Substitutions in an antibody Fv against a HicB family antitoxin

The target was a type II toxin-antitoxin system HicB family antitoxin from Streptomyces.

Target sequence: MTIKVSAVVSHESPWWVARCVEAEVSSQGTSEQEALENLKDAVEAYLKAEPILTLDEPPRLEEIEVGS

Starting Fv, numbered sequentially along each chain: VH: EVQLQQSGTVLARPGTSVKMSCKASGYTFTNYYIHWVKQRPGQGLEWIGSIYPRNGKTNYKQKFKGKAKLTAVTSASTAYMEVNSLTNEDSAVYYCTRAFFTSFFDYWGQGTLVTVSA VL: DIQMTQTTSSLSASLGDRVTIGCRASQDISDYLNWYQQKPDGAVRLLIYYADELDSGVPSRFSGSGSGTHFSLTISNLEQEDIGTYFCHQSLKRPRTFGSGTKLEIK

This is the structural model for those sequences.
Amino acid sequence: MTIKVSAVVSHESPWWVARCVEAEVSSQGTSEQEALENLKDAVEAYLKAEPILTLDEPPRLEEIEVGS
Amino acid sequence: EVQLQQSGTVLARPGTSVKMSCKASGYTFTNYYIHWVKQRPGQGLEWIGSIYPRNGKTNYKQKFKGKAKLTAVTSASTAYMEVNSLTNEDSAVYYCTRAFFTSFFDYWGQGTLVTVSA
Amino acid sequence: DIQMTQTTSSLSASLGDRVTIGCRASQDISDYLNWYQQKPDGAVRLLIYYADELDSGVPSRFSGSGSGTHFSLTISNLEQEDIGTYFCHQSLKRPRTFGSGTKLEIK
Repeated sequence: MTIKVSAVVSHESPWWVARCVEAEVSSQGTSEQEALENLKDAVEAYLKAEPILTLDEPPRLEEIEVGS
Repeated sequence: EVQLQQSGTVLARPGTSVKMSCKASGYTFTNYYIHWVKQRPGQGLEWIGSIYPRNGKTNYKQKFKGKAKLTAVTSASTAYMEVNSLTNEDSAVYYCTRAFFTSFFDYWGQGTLVTVSA
Repeated sequence: DIQMTQTTSSLSASLGDRVTIGCRASQDISDYLNWYQQKPDGAVRLLIYYADELDSGVPSRFSGSGSGTHFSLTISNLEQEDIGTYFCHQSLKRPRTFGSGTKLEIK
């Protein structure tokens, strides 16, 4: 069984950073692809180690306007 | 082998409560949500709510808040659902099923038939 | 709430036929669409998850397709054991919702 998790990717030069929303796990790499592959490995390890998962639906990315 | 074994048929009178069980085996009970689904005779499937046994957190469909109560006893690997103030509308088969946090329902119990009659 | 619509409530087909069961979501659910089979005795089984992923132990004659709002389940080479009711299910948002089901009978 394969499950989907959500990742937010940002370019934080010289690194690409990938953050899993569901597991609060992050990884980085020198490319977006590398960051995501490292994240996959980290999430898989987290899920094997008795994770604390409080979400029962996938998270959503939304944009909101704020003042400054 | 993953199994969800549900308690037997209940015949109940209107206005009473019923508490049914869902005993899990073959997996780590605290790693999976237990969801409950209602099916009235000849009808489709309706989601009631979920419980995460590790911490007891619940989510309910709005119409079932205050009507159904989900609990779990981790030492017994058993989830429970109590339905109160029974009416004819509560006559149904109730399934428990499991999901790995946000996922689909991969294993189902055999169902518990509840019949409410005057 | 996201409504799931299965327009066909019952379907009659012959052994060896290819049948397709449709499901429509009232809003975009990406591929968070799953299919279940309910046998006549009430037993429920997962067939397809994430629109097109076949669950372990499910015969390869079952397949799923679609994304967004339109989905289908296809059964090739229909067999006697395929009798039952097929439900689609969206797992994107609470409350989780099901289609009304399509009952499959063998003539």

All structures and effects on binding were predicted by computer rather than measured.

1. The first mutant combined heavy-chain Tyr52→Ser with light-chain Asp31→Ser and Tyr50→Gly. Tyr52 had contacted target Pro51 and Leu53, Asp31 had formed a salt bridge with target Lys4, and Tyr50 had rested against target Ile3 and Lys4, hydrogen-bonding to the latter's backbone. Predicted binding was essentially unchanged, and the starting design remained the current lead. The smaller residues made little contact, but light-chain Tyr49 gained a hydrogen bond to the target Thr2 backbone, perhaps offsetting some of the loss.

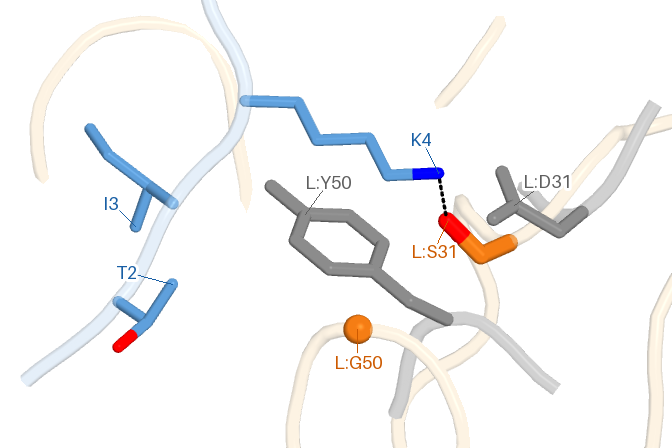
Light-chain Tyr50→Gly and Asp31→Ser near target Thr2, Ile3 and Lys4, with old side chains gray, new ones orange and target residues blue. Only one of the repeated predictions is pictured each time, with dashes for its possible hydrogen bonds; the text follows the consensus of the predictions, so the two can differ.

2. Heavy-chain Asn59→Leu and Asp106→Lys were tried with light-chain Tyr50→Thr. Asn59 had hydrogen-bonded to target Asp56, Asp106 had grazed target Met1, and Tyr50 had covered target Ile3 and Lys4. The combination was computed to be unfavorable and was dropped. No reliable pose emerged, leaving the cause open, although leucine's side chain could not have kept the bond to Asp56.

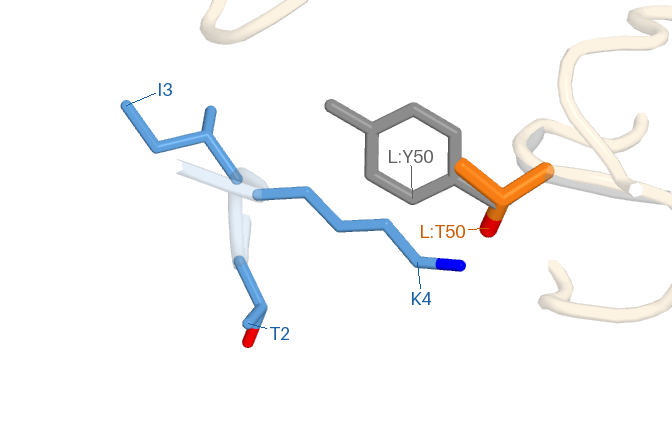
Light-chain Tyr50→Thr, overlaid on the earlier design's pose, beside target Thr2, Ile3 and Lys4.

3. Heavy-chain Asp106→Glu lengthened a CDR-H3 residue that had only just reached target Met1. Predicted binding stayed about the same, so the substitution was not kept. Glutamate settled against Met1, but this added contact apparently contributed little.

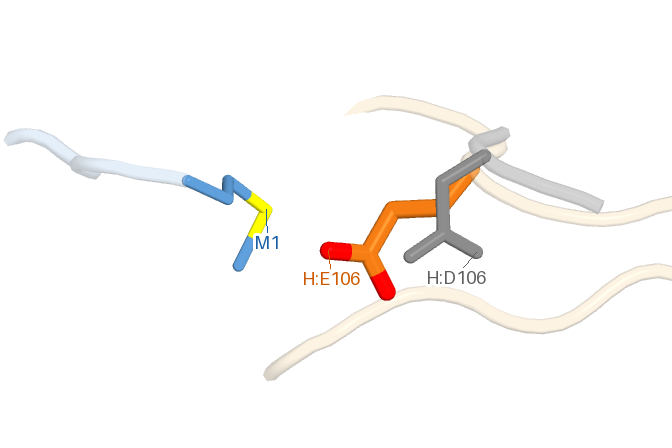
Heavy-chain Asp106→Glu next to target Met1.

4. Heavy-chain Tyr33→Trp was paired with heavy-chain Tyr52→Leu. Tyr33 had hydrogen-bonded to the target Thr54 backbone and touched Leu55 and Asp56, while Tyr52 had engaged target Pro51 and Leu53. The pair was computed to be roughly neutral and was set aside. Tryptophan bonded to the target backbone at Leu53 and Leu55, and leucine met Thr54. Heavy-chain Arg54 and Lys57 lost their bonds to the target backbone, so gains and losses may have canceled.

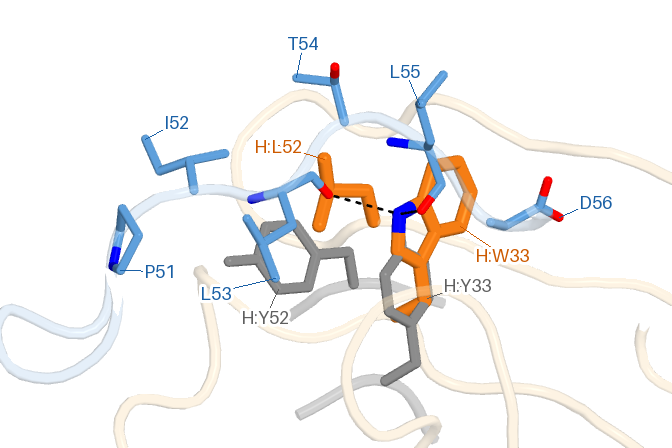
Heavy-chain Tyr33→Trp and Tyr52→Leu along target Pro51 to Asp56.

5. This mutant carried heavy-chain Phe100→Leu and Thr102→Tyr in CDR-H3, plus light-chain Arg94→Leu in CDR-L3. Phe100 had touched target Met1, Ile3 and Leu47, Thr102 had lain along target Leu55 to Pro58, and Arg94 had formed salt bridges with target Asp56 and Glu57. Predicted binding was improved, making this the current lead. Tyr102 kept the threonine's contacts, reached target Pro59 and hydrogen-bonded to target Glu22. Leu100 retained Ile3, while Leu94 lost the salt bridges but kept a backbone bond to Glu57. Tyrosine's reach plausibly helped, though no substitution was isolated.

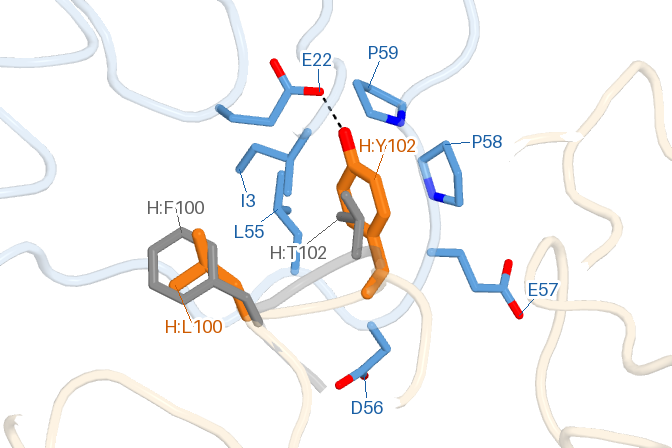
Heavy-chain Thr102→Tyr and Phe100→Leu with target Ile3, Glu22 and Leu55 to Pro59.

6. Heavy-chain Phe101→Lys and Tyr102→Ile were combined with light-chain Tyr32→Phe. Phe101 had contacted target Ile3 and Leu53, Tyr102 had spanned target Glu22 and Leu55 to Pro59, and Tyr32 had leaned on target Pro58. Predicted binding was greatly reduced, and the current lead stood. The complex could not be modeled confidently. Placing a charge among hydrophobic residues and removing the bond to Glu22 were both plausible costs.

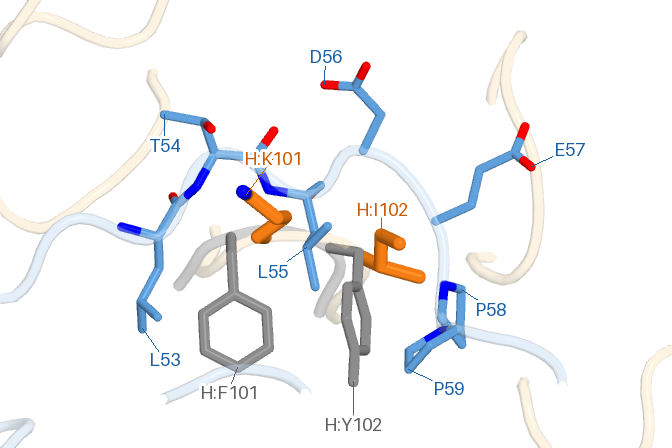
Heavy-chain Tyr102→Ile and Phe101→Lys, overlaid on the earlier design's pose, beside target Leu53 to Pro59.

7. Heavy-chain Tyr102→Leu alone replaced the ring that had bonded to target Glu22 and lined target Leu55 to Pro59. It was computed to be strongly unfavorable and was discarded. Although no dependable pose was available, this single substitution suggested that hydrophobic bulk could not stand in for tyrosine's flat ring and hydroxyl.

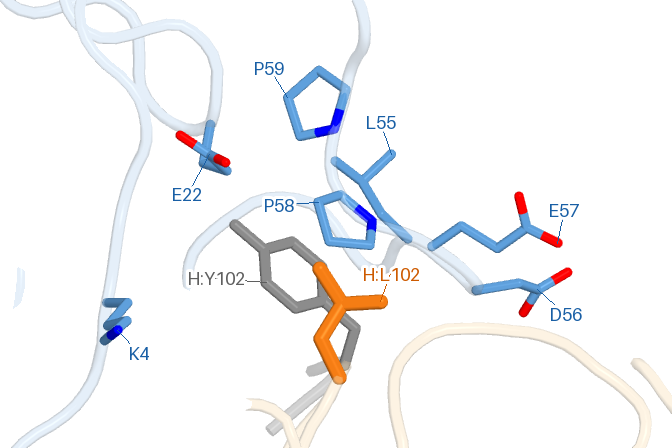
Heavy-chain Tyr102→Leu among target Lys4, Glu22 and Leu55 to Pro59.

8. Heavy-chain Lys57→Arg accompanied heavy-chain Tyr102→Gly. Lys57 had bonded to the target Thr54 backbone and paired with target Asp56, while Tyr102 had bridged target Glu22 and the loop around Pro58. The mutant was rejected with sharply reduced predicted binding. Its placement was uncertain, but arginine preserved the positive charge, so removal of the tyrosine side chain seemed the likelier cause.

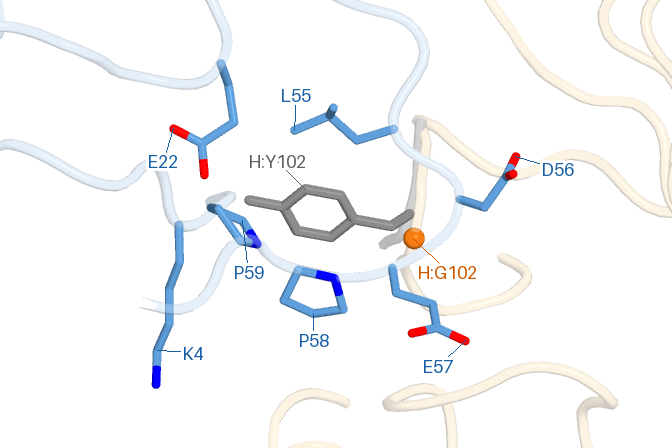
Heavy-chain Tyr102→Gly with target Lys4, Glu22 and Leu55 to Pro59.

9. Light-chain Tyr50→Lys altered the CDR-L2 residue that had covered target Ile3 and Lys4 and bonded to the Lys4 backbone. The substitution was computed to be highly unfavorable, and tyrosine stayed. No trustworthy pose was obtained. Glycine had been tolerated here in mutant 1, so the trouble may have lain partly with lysine itself, perhaps through repulsion from target Lys4.

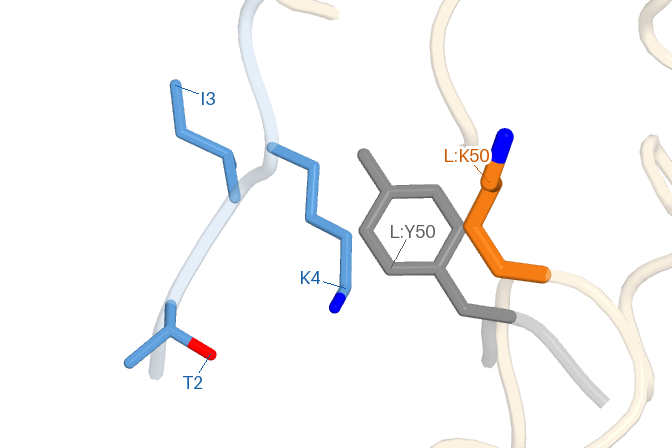
Light-chain Tyr50→Lys facing target Thr2, Ile3 and Lys4.

10. Heavy-chain Phe101→Ile was joined by Tyr49→Asn in the light-chain framework. Phe101 had touched target Ile3 and Leu53, and Tyr49 had hydrogen-bonded to the target Thr2 backbone. The pair was computed to be favorable and entered the current lead. Ile101 kept the Ile3 contact, while Asn49 scarcely reached Thr2. Heavy-chain Tyr32 and Tyr52 gained contacts with target Met1 and Ile52, respectively, and heavy-chain Tyr33 shifted its bond from target Thr54 to Leu53. The substituted residues' own contacts did not explain the gain, which may have reflected this resettling.

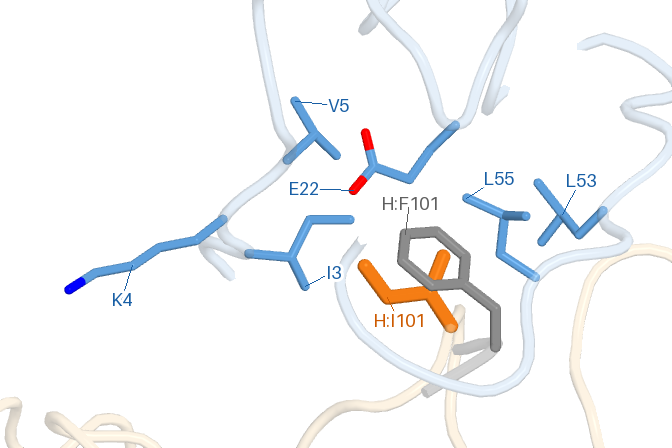
Heavy-chain Phe101→Ile amid target Ile3, Val5, Glu22, Leu53 and Leu55.

11. Heavy-chain Tyr52→Val was tested with light-chain Tyr50→Glu. Tyr52 had bonded to the target backbone at Pro51 and Leu53 and touched Ile52, while Tyr50 had engaged target Ile3 and Lys4. Predicted binding was reduced, leaving the current lead in place. Val52 contacted target Ile52 and Thr54 without hydrogen bonds. Glu50 touched Lys4 but formed no salt bridge, and it gave up both Ile3 and the backbone bond. Either set of losses could have contributed.

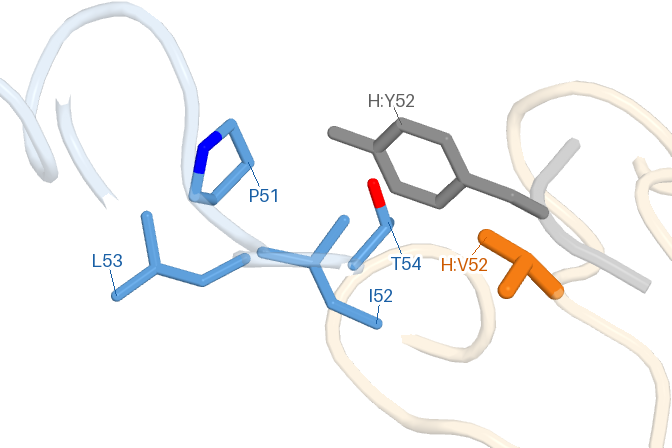
Heavy-chain Tyr52→Val beside target Pro51 to Thr54.

12. The heavy chain received Arg54→Lys, Ile101→Tyr and Tyr102→Gly. Arg54 had contacted target Glu50 and Pro51, Ile101 had touched target Ile3, and Tyr102 had joined target Glu22 to the Leu55 to Pro59 stretch. Predicted binding was severely reduced, and none was retained. No convincing pose was found, but a tyrosine at position 101 apparently could not make up for the one removed next door.

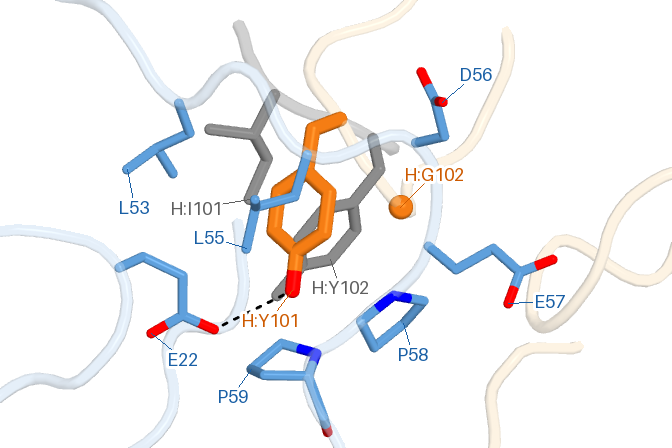
Heavy-chain Tyr102→Gly and Ile101→Tyr near target Glu22, Leu53 and Leu55 to Pro59.

13. Heavy-chain Tyr33→Lys replaced a CDR-H1 ring that had rested on target Leu53 and hydrogen-bonded to its backbone. With predicted binding improved, this mutant became the current lead. Lysine bonded to the target Leu55 backbone and formed a salt bridge with target Asp56, while heavy-chain Ile101 gained contact with target Glu22. A flexible, positively charged side chain probably suited this acidic part of the loop better than tyrosine or tryptophan had.

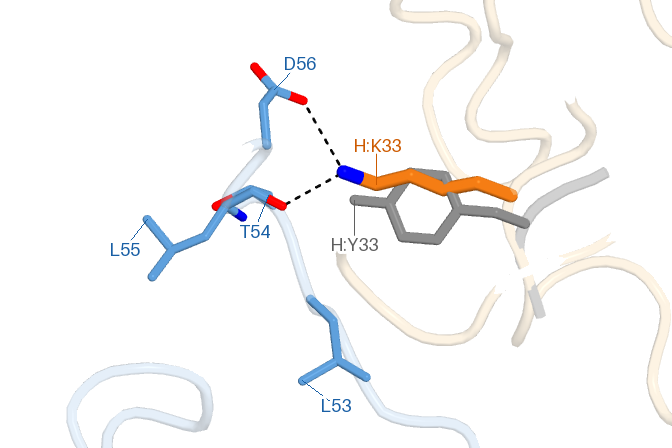
Heavy-chain Tyr33→Lys along target Leu53 to Asp56.

14. Light-chain Tyr32→Gln changed the CDR-L1 residue lying against target Pro58. There was no appreciable change in predicted binding, and the current lead was retained. Glutamine only brushed the proline, suggesting that the aromatic contact had been dispensable.

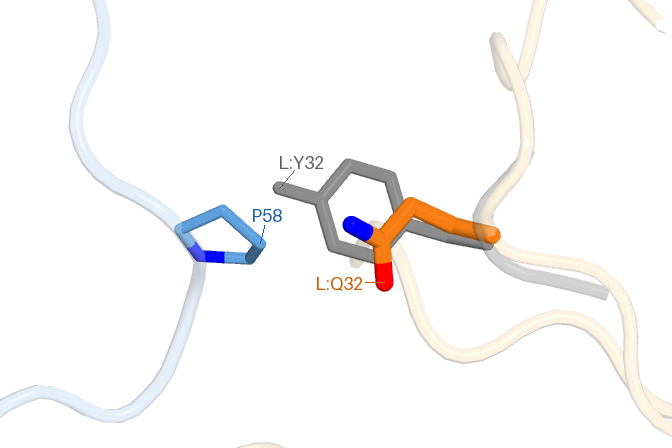
Light-chain Tyr32→Gln next to target Pro58.

15. Heavy-chain Tyr32→Leu exchanged a ring that had touched target Met1 for a branched side chain. This was computed to be unfavorable and was not carried forward. Leucine still touched Met1, so the local contacts offered no clear explanation. Elsewhere, heavy-chain Lys57 lost its salt bridge with target Asp56, although light-chain Arg96 gained a bond to that residue's backbone.

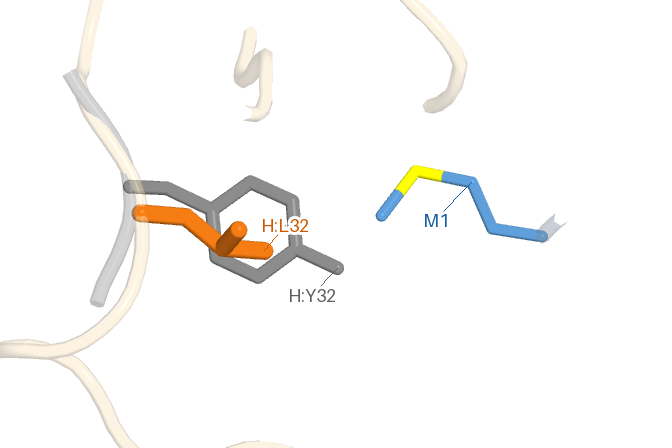
Heavy-chain Tyr32→Leu beside target Met1.

16. Heavy-chain Asn31→Ala and Tyr52→Val were combined with light-chain Tyr32→Gln. Asn31 had touched target Pro51, Tyr52 had bonded to the target backbone at Pro51 and Leu53, and Tyr32 had contacted target Pro58. The set was computed to be favorable and became the current lead. Ala31 met target Glu50, Val52 grazed target Ile52, and Gln32 stayed against Pro58. Heavy-chain Thr28 gained a hydrogen bond to Glu50, and heavy-chain Lys33 gained one to the target Thr54 backbone. Smaller side chains may have let the loops settle differently. Val52's presence here also pointed to light-chain Glu50 as the likelier liability in mutant 11.

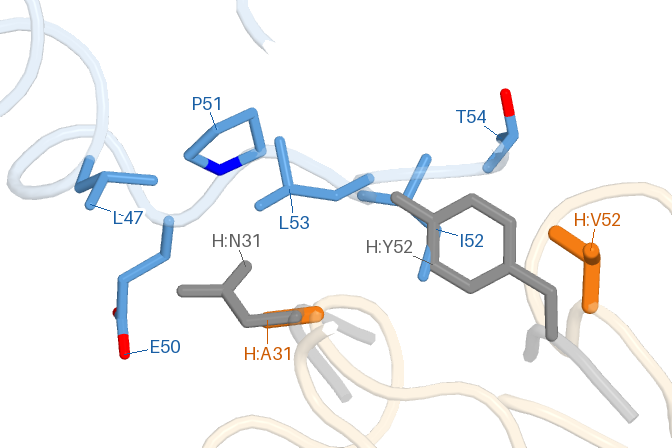
Heavy-chain Tyr52→Val and Asn31→Ala with target Leu47 and Glu50 to Thr54.

17. Heavy-chain Tyr32→Glu and Asp106→Asn came with light-chain Leu94→Tyr. Tyr32 and, marginally, Asp106 had touched target Met1, while Leu94 had contacted target Asp56 and bonded through its backbone to Glu57. Predicted binding was greatly reduced, and the mutant was dropped. Without a reliable pose, a charge beside Met1 and crowding at position 94 remained only possible explanations.

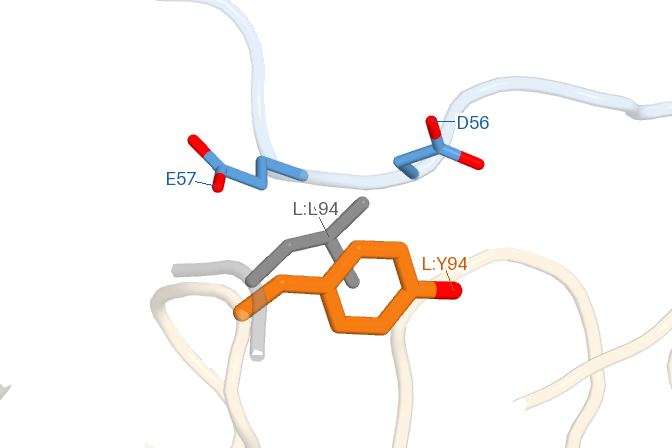
Light-chain Leu94→Tyr near target Asp56 and Glu57.

Mutant 16 was the best design overall, with predicted binding greatly improved over the start and a confidently modeled interface. It carried heavy-chain Asn31→Ala, Tyr33→Lys, Tyr52→Val, Phe100→Leu, Phe101→Ile and Thr102→Tyr, together with light-chain Tyr32→Gln, Tyr49→Asn and Arg94→Leu.

Final Fv: VH: EVQLQQSGTVLARPGTSVKMSCKASGYTFTAYKIHWVKQRPGQGLEWIGSIVPRNGKTNYKQKFKGKAKLTAVTSASTAYMEVNSLTNEDSAVYYCTRALIYSFFDYWGQGTLVTVSA VL: DIQMTQTTSSLSASLGDRVTIGCRASQDISDQLNWYQQKPDGAVRLLINYADELDSGVPSRFSGSGSGTHFSLTISNLEQEDIGTYFCHQSLKLPRTFGSGTKLEIK

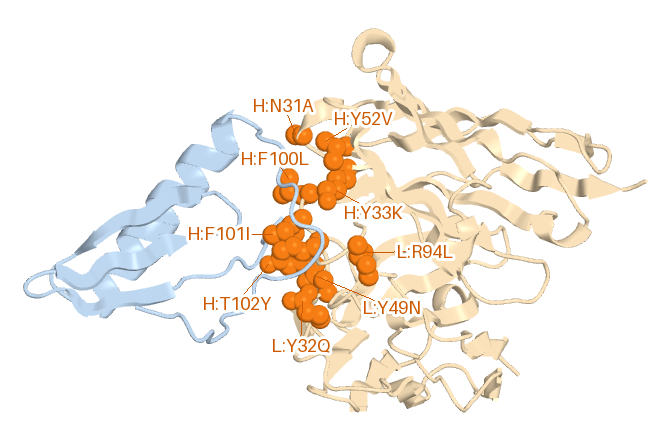
The final complex, with the target pale blue, the binder pale orange and side chains that differ from the start as orange spheres.

The predictions most consistently favored tyrosine at heavy-chain 102, its ring along target Leu55 to Pro59 and its hydroxyl available to target Glu22. They also favored lysine at heavy-chain 33, paired with target Asp56, which heavy-chain Asn59 and light-chain Arg96 engaged as well. Target Met1 and Ile3 suited hydrophobic partners, supplied by heavy-chain Tyr32, Leu100, Ile101 and Phe104, while light-chain Tyr50 and Asp31 met target Lys4. Aromatic rings appeared unnecessary at heavy-chain 52 and light-chain 32.

The predictions argued against aliphatic residues or glycine at heavy-chain 102, against replacing heavy-chain Tyr32, and against lysine, and probably glutamate, at light-chain 50. Overall, they favored nonpolar surfaces against the target's N-terminal methionine and isoleucine, with hydrogen-bond donors and a well-placed positive charge facing its acidic residues.